The starting design is a 119-residue nanobody, modelled against a bacterial histidine kinase, or possibly one domain of it.

Target sequence: MGKIALAEAEKATDAAHKHAQAEAEKSDQLSKTLGISDEEVMKSAAALVEQAVRAGLTEVQVYRFPNTLCTDHGRAINQQEPGWEDTLTGVPKQLYQFWHKSLRPRGYKLRAQIVDFPGGLPGDVSMTLKWG

Starting nanobody: EVQLVESGGGLVQPGGSLRLSCAASGFTFNLDVLSWVRQAPGKGLEWVSYIFPASGSSNYADSVKGRFTISRDNSKNTLYLQMNSLRAEDTASYYCARFDLAYKLFDVWGQGTLVTVSS

Backbone model:
């Protein structure tokens, strides 16, 4: 009785996992046909800042991303350690580099913060530009 | 939470035009991308067009380039797809979807609106 119930539960779990994998692969295939460039992403980030400035705001969240885009899963950001910028990868790293080269000289500040704690552990990261 | 609701589908003759709308709600602007994806009867998903909401930068699948125009009304938080010179092969359910740049996948979908192009 218990052996049969456990086997059925494991089988149902395996089936659900395979279905989720198949849906993820379909989305991945569709995503590759879009052809989104890094330049389009940076242009959109710049537009977010411009719109916030025109709206009279003094800061704007430019990106919220999962901590898996940090090599240490957000530890340095969570601890506010110097060098946290070296843990960034992907789009977050490109945004940091864009700020450092183009916006930092104009007085813009960049902040990264953990913004949720699923299960009590650090979750997503928010990158915010501030100028006021 | 983010919700996307499409409207504007219907029956139209070949060569005709339709404008689809997608009302977005619960949306915090980010680098994510809004898009139109379609599914013809008995076929797989095909992306149609995308737009970056903040910059207005956009692109199109080759099959619709020159005939379809994606746009956004920031004041209404609404995405549009203007479809001109419609052909029978444009018959499909059209979905508004958000493409999440971090996960590189479409994570929020509308329920779809049916476009039928028939004589």
């Amino acid at each position: 009785m218990g052996k049969i119930a456990l086997a059925e539960a494991e089988k149902a779990t395996d089936a659900a996992h395979k279905h989720a994998q198949a849906e993820a692969e379909k989305s991945d295939q569709l995503s590759k046909t879009l052809g989104i460039s890094d330049e389009e992403v940076m242009k959109s980030a710049a537009a977010l800042v411009e719109q916030a400035v025109r709206a009279g705001l003094t800061e704007v969240q430019v990106y919220r991303f999962p901590n898996t885009l940090c090599t240490d899963h957000g530890r340095a950001i969570n601890q506010q350690e110097p060098g946290w910028e070296d843990t960034l990868t992907g789009v977050p790293k490109q945004l940091y580099q864009f700020w450092h080269k183009s916006l930092r000289p104009r007085g813009y500040k960049l902040r990264a913060q953990i913004v949720d704690f699923p299960g009590g552990l650090p979750g997503d990261v928010s990158m915010t530009l501030k100028w006021g | 939470e983010v919700q996307l609701v499409e409207s504007g589908g219907g029956l139209v003759q070949p060569g005709g035009s339709l404008r689809l709308s997608c009302a977005a709600s619960g949306f915090t602007f980010n680098l994510d991308v809004l898009s139109w994806v379609r599914q013809a009867p008995g076929k797989g998903l095909e992306w149609v067009s995308y737009i970056f909401p903040a910059s207005g930068s956009s692109n199109y699948a080759d099959s619709v380039k020159g005939r379809f125009t994606i746009s956004r009304d920031n004041s209404k938080n609404t995405l549009y797809l203007q479809m001109n010179s419609l052909r029978a092969e444009d018959t499909a359910s059209y979905y508004c979807a958000r493409f999440d740049l971090a996960y590189k996948l479409f994570d929020v979908w509308g329920q779809g609106t049916l476009v039928t192009v028939s004589s």

Residues are numbered sequentially along each chain, not by an antibody scheme. The nanobody's framework residues V37, L45 and W47 gather around target L30, while its Y50, F52 and F99 cover a hydrophobic stretch that includes target L34 and I36. Binder Y50 and S57 hydrogen-bond to target E40, and CDR1 and CDR3 both reach the strand bearing target Y63.

All structures and effects on binding here are a prediction model's estimates, and none has been measured. Each mutant is built on the best design so far, called the baseline, and compared with it.

Judged against the baseline, N30->L in CDR1 together with F52->L in CDR2 confers greatly diminished predicted binding. Binder N30 lies against target Y63, and binder F52 spans target I36, E40, V41 and S44. The mutant has no reliable modelled placement, so its contacts cannot be read, and this pair alone does not show which edit is responsible.

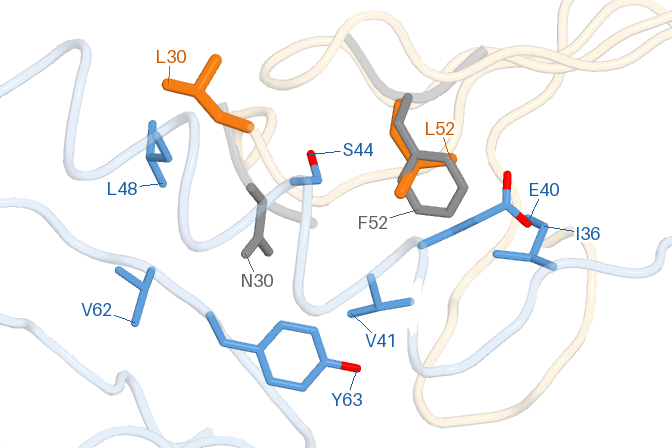
N30->L and F52->L near target I36, E40, V41, S44 and Y63, with old side chains gray, new ones orange and target residues blue. The close-ups each come from a single predicted structure, whose polar contacts are dashed; the description keeps to bonds found in a majority of the models.

With Y50->L in CDR2, predicted binding weakens. Leucine keeps the tyrosine's contacts with target L34 and I36, but no longer touches or hydrogen-bonds to target E40. Hydrophobic packing apparently does only part of the job here, and the tyrosine's reach and hydroxyl supply the rest.

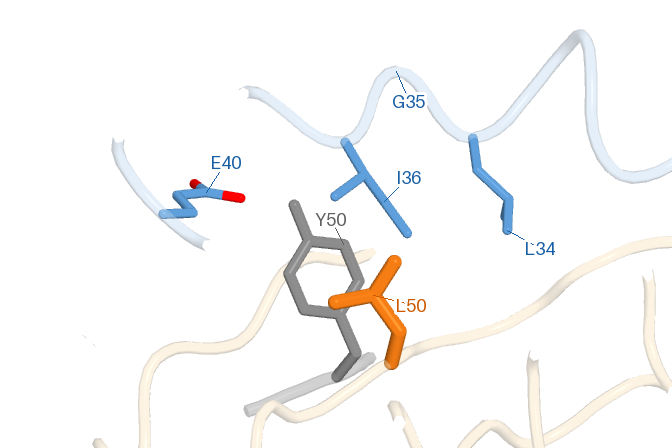
Y50->L beside target L34, G35, I36 and E40.

Against the target, N30->P makes for a worse binder in the prediction. The residue moves from target Y63 to L48, while binder F29, L31 and L101 pick up contacts along the target strand from V62 to R64. These gains do not explain the decline, though proline's rigid backbone may suit CDR1 poorly.

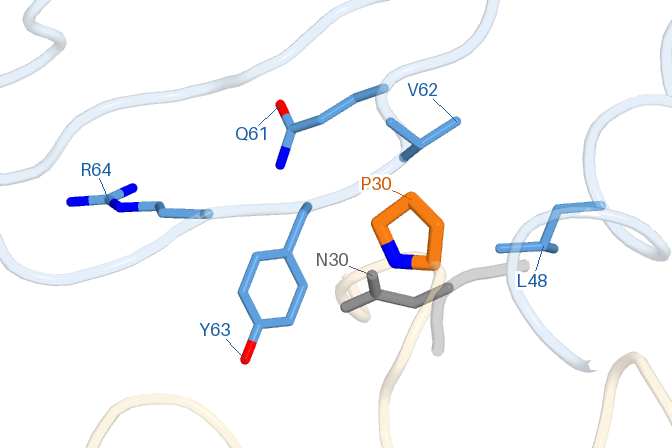
N30->P with target L48 and Q61 through R64.

The CDR3 pair K104->G and F106->L confers essentially no change in computed binding. Glycine gives up the backbone hydrogen bond from binder position 104 to target S31, but the backbone of the new leucine bonds to both S27 and S31. The leucine also stays on target L30, though it loses L34. The relocated bond may compensate, and the baseline stands.

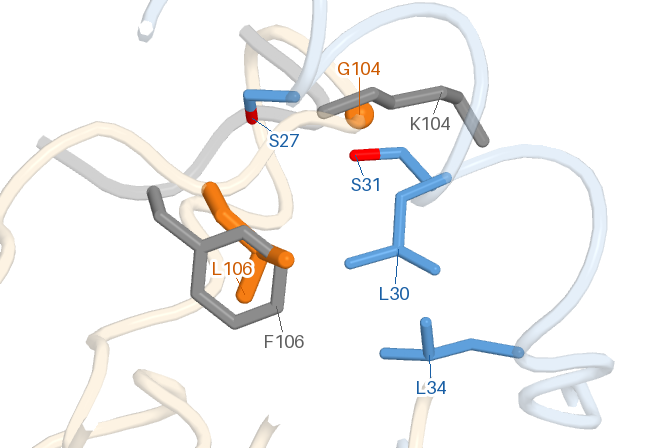
K104->G and F106->L near target S27, L30, S31 and L34.

With F99->T in CDR3, predicted binding weakens sharply. The phenylalanine rests on target S31, L34 and I36, and without it the model finds no convincing arrangement of the complex. A small, polar threonine probably leaves too much of this hydrophobic patch uncovered.

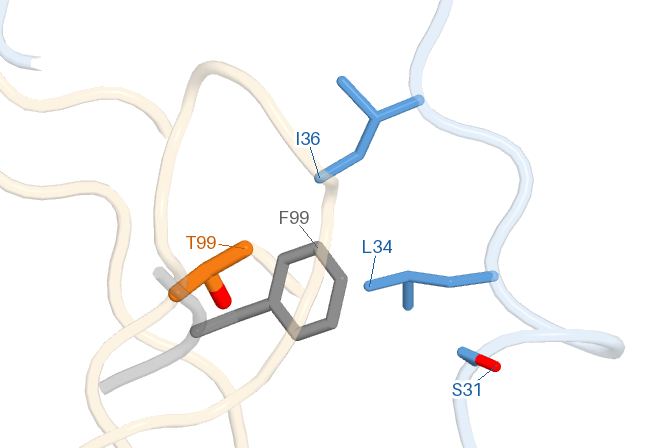
F99->T beside target S31, L34 and I36.

Together, S58->R and N59->S in CDR2 make for a binder predicted to be about as good as the baseline, which is retained. The original residues only graze target E40 and L34, respectively, and neither replacement holds a lasting contact. Binder N30 also leaves target Y63. The arginine finds no acidic partner, which may be why its charge brings no evident benefit.

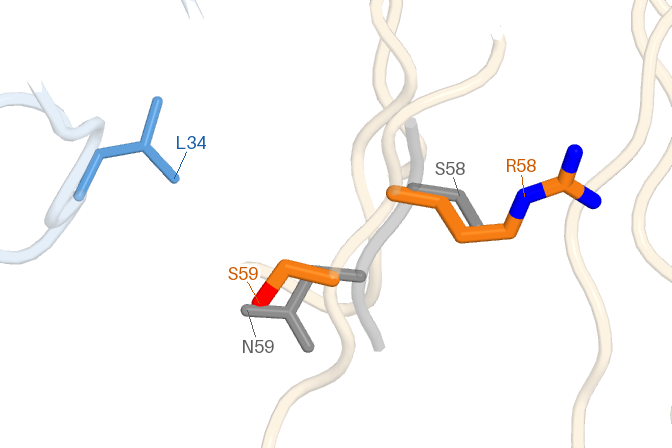
S58->R and N59->S with target L34.

Relative to the baseline, S55->Q in CDR2 with F106->Y in CDR3 confers diminished predicted binding. Binder S55 sits against target K43 and S44, whereas glutamine merely brushes A47. The tyrosine contacts target L30 and S31 but loses L34 and the backbone bond to S27. The nanobody shifts, and its N30 and A102 lose their links to target Y63. Either enlarged side chain could be the cause.

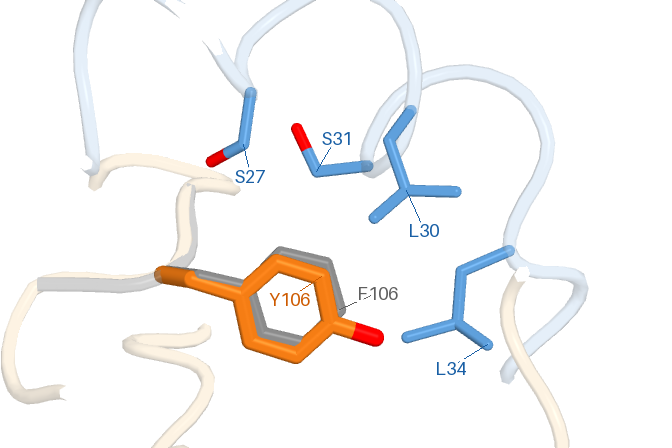
F106->Y near target S27, L30, S31 and L34, with the old binder laid onto the new pose.

With S55->E alone, modelled binding weakens. Glutamate leaves target K43 and S44 and only skims Q51, forming no salt bridge with the lysine. CDR3 gains contacts, including a salt bridge from binder K104 to target D38, but CDR1 loses its contacts with target S44, A45 and Y63 at N30 or L31. Both longer replacements for S55 lose the serine's contacts, suggesting that a small residue fits best against this helix.

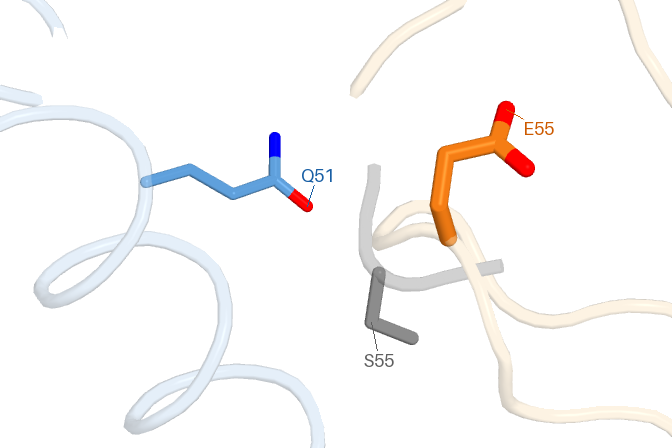
S55->E with target Q51, the old binder laid onto the new pose.

The edit Y50->V makes for a much worse predicted binder, with no dependable placement on the target. Like leucine, valine cannot hydrogen-bond to target E40 through its side chain. Being shorter still, it may also fail to reach target L34 and I36, which would account for the steeper decline.

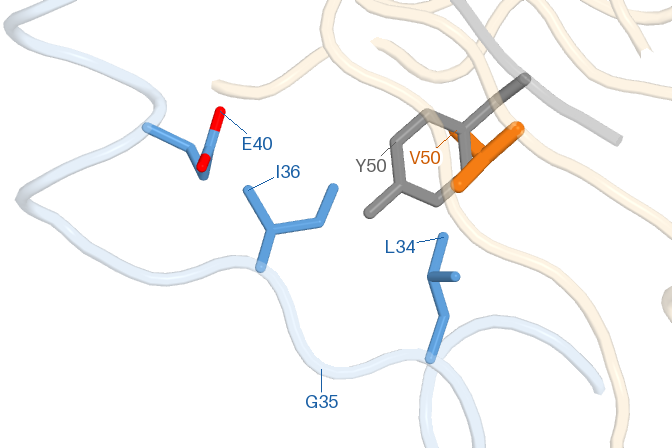
Y50->V beside target L34, G35, I36 and E40.

Judged against the baseline, N59->L confers greatly diminished predicted binding. The asparagine has only a glancing contact with target L34, and leucine makes no stable one. Nearby, binder Y50 loses its packing against target E40, and binder S55 leaves K43. These changes hardly explain so large an effect. Since serine is tolerated here alongside S58->R, leucine may be disturbing CDR2 indirectly.

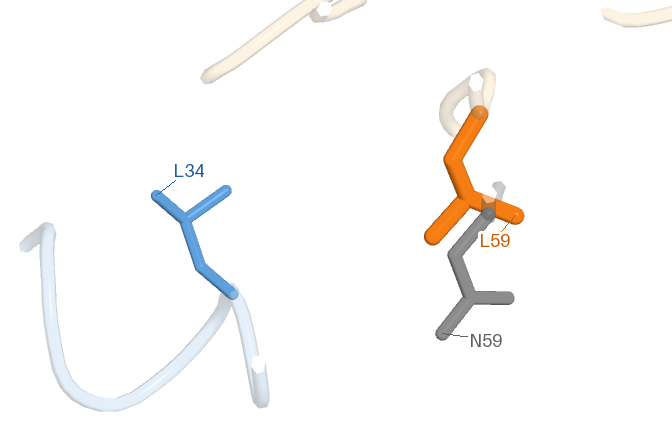
N59->L with target L34.

With F52->L on its own, predicted binding weakens. Leucine still touches target I36, E40 and S44 but misses V41. Binder L31 loses target S44 and A45, and binder N30 loses Y63, although CDR3 gains contacts with target F65 and D124. The broad ring probably seats the nanobody better on this helix. The decline is smaller than when N30->L accompanies it, so that edit seems to add its own cost.

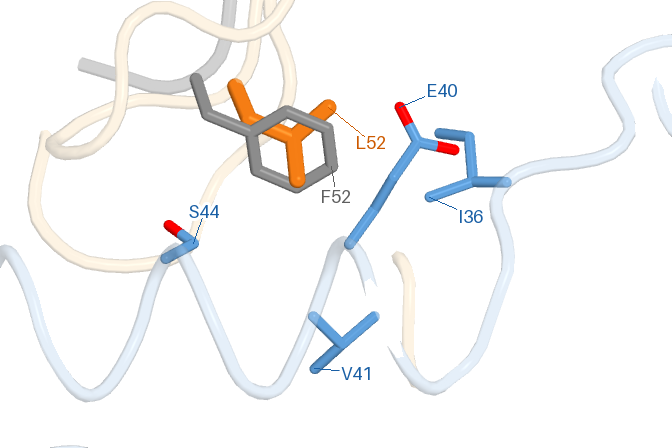
F52->L against target I36, E40, V41 and S44.

Against the target, L31->Q in CDR1 makes for a better predicted binder and becomes the baseline. Leucine contacts target S44, A45, L48, Y63 and L95, of which glutamine keeps only L48. Binder N30 and S55 also lose their packing. In exchange, binder L101 reaches target Y63, and binder Y103 packs against and hydrogen-bonds to target D124. The benefit may therefore come from letting CDR3 settle differently.

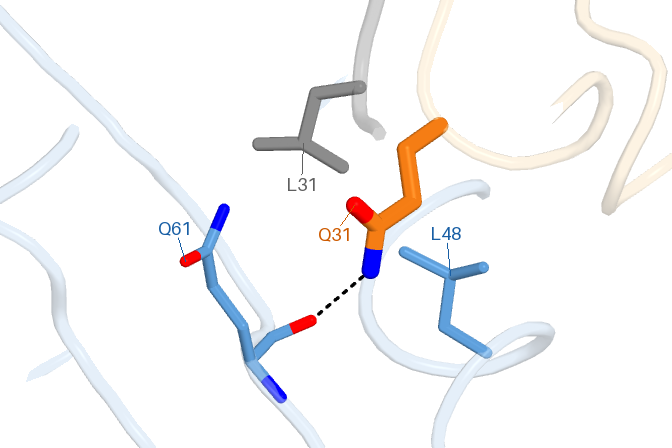
L31->Q near target L48 and Q61, with the old binder laid onto the new pose.

The pair N30->S in CDR1 and Y103->R in CDR3 confers improved predicted binding, and both edits are carried forward. Binder position 30 is marginal before and after, just brushing target L48. Arginine keeps the tyrosine's contact with target P66 and replaces its hydrogen bond to D124 with a salt bridge, while binder A102 settles against target Y63 and F65. The charge pairing is a plausible source of the gain, but neither edit is tested alone.

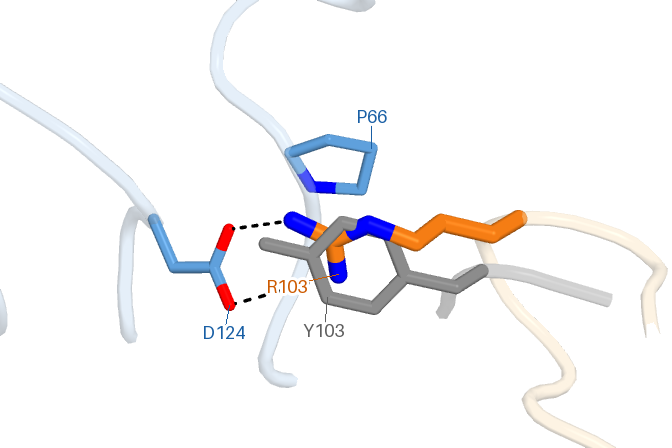
Y103->R beside target P66 and D124.

With R103->K, computed binding weakens. Lysine preserves the salt bridge to target D124 but loses the contact with P66. Positive charge thus seems insufficient: arginine, with its flat guanidinium group, can pair with the acid while also lying against the proline, as the earlier tyrosine does.

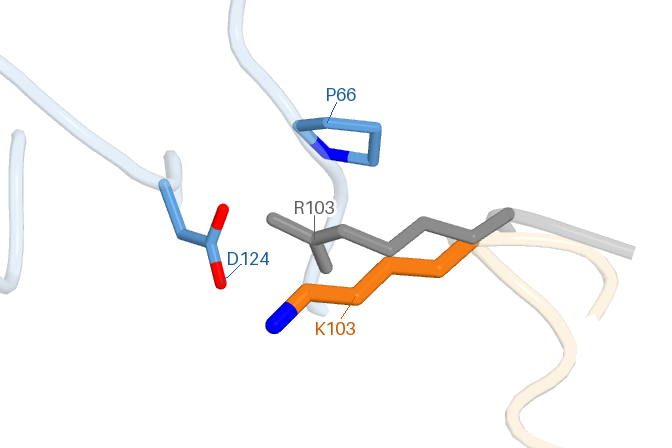
R103->K beside target P66 and D124.

Combining F99->Y and L101->K in CDR3 makes for a far worse binder in the model. In the baseline, binder F99 covers target S31, L34 and I36, and binder L101 covers I36, V41 and Y63. The mutant sits differently, with the tyrosine on target L57 and the lysine holding no consistent contact. Binder Q31 also loses the hold it has by now acquired on target Y63 and R64. Both edits add polarity over a hydrophobic surface, and either could dislodge the loop.

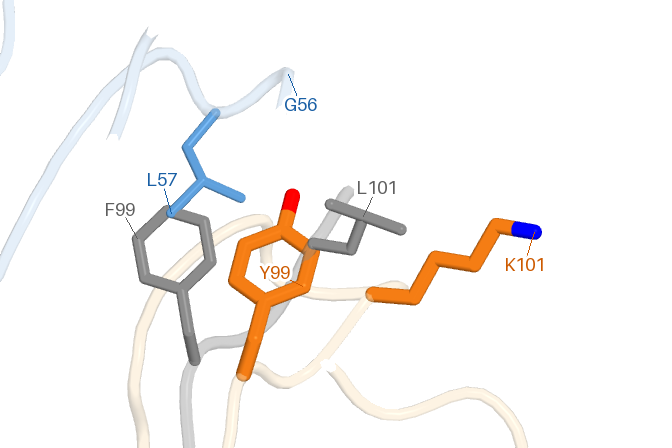
F99->Y and L101->K with target G56 and L57, the old binder laid onto the new pose.

Judged against the baseline, L101->Y confers improved predicted binding and is kept. Tyrosine retains the leucine's packing on target I36 and V41, gives up Y63, and adds a hydrogen bond to target D38. Binder Y50 loses its contact with target L34. The new residue seems well matched to the edge of the patch, with a ring for the hydrophobic surface and a hydroxyl for the neighboring acid.

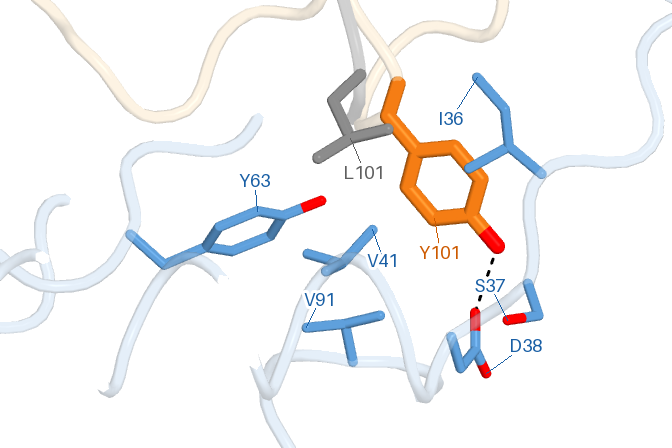
L101->Y among target I36, S37, D38, V41, Y63 and V91.

With Q31->L, which restores the starting residue, predicted binding weakens sharply, and the complex can no longer be modelled with confidence. In the baseline, the glutamine lies against target Y63 and R64 and hydrogen-bonds to the R64 backbone, a bond that a leucine side chain cannot make. Leucine is workable in the starting design, so the edits accepted since appear to have made the interface depend on glutamine.

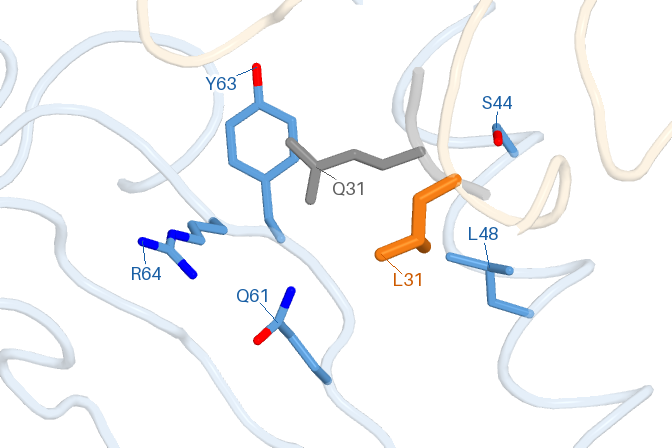
Q31->L near target S44, L48, Q61, Y63 and R64, with the mutant laid onto the earlier design's pose.

The best design overall carries N30->S, L31->Q, L101->Y and Y103->R. It is predicted to bind far better than the starting nanobody, and its interface is modelled with confidence.

Final nanobody: EVQLVESGGGLVQPGGSLRLSCAASGFTFSQDVLSWVRQAPGKGLEWVSYIFPASGSSNYADSVKGRFTISRDNSKNTLYLQMNSLRAEDTASYYCARFDYARKLFDVWGQGTLVTVSS

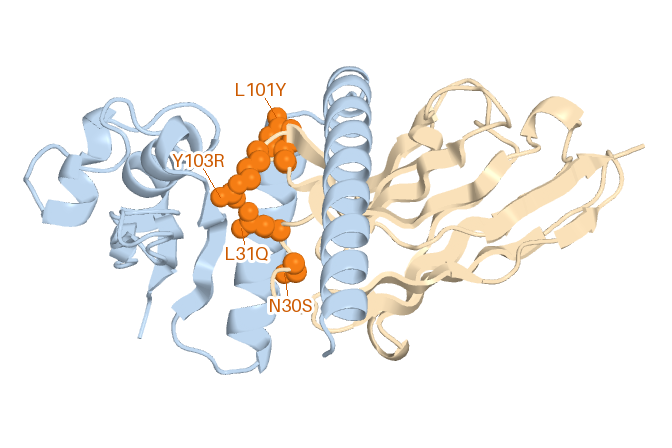
The whole final complex, with the target pale blue, the binder pale orange and the side chains that differ from the start as orange spheres.

For this target, the predictions favor an aromatic core bordered by well-placed polar groups. Binder F99, F52, Y50 and Y101 converge on target I36 and its neighbors, with the tyrosines also hydrogen-bonding to target E40 and D38, respectively. Toward the target's strands, the preferred binder residues are glutamine at 31, for the backbone of target R64, and arginine at 103, for target P66 and D124 together. The nanobody's framework and F106 cover target L30, although leucine serves at 106 when paired with glycine at 104. A small serine suits binder position 55.

The predictions argue against shrinking the binder's aromatics at 50, 52 or 99, and against proline at 30, glutamate at 55, leucine at 59 or lysine in place of R103. They also disfavor adding polarity through tyrosine at 99 and lysine at 101 together, and returning to leucine at 31 once the other accepted edits are in place.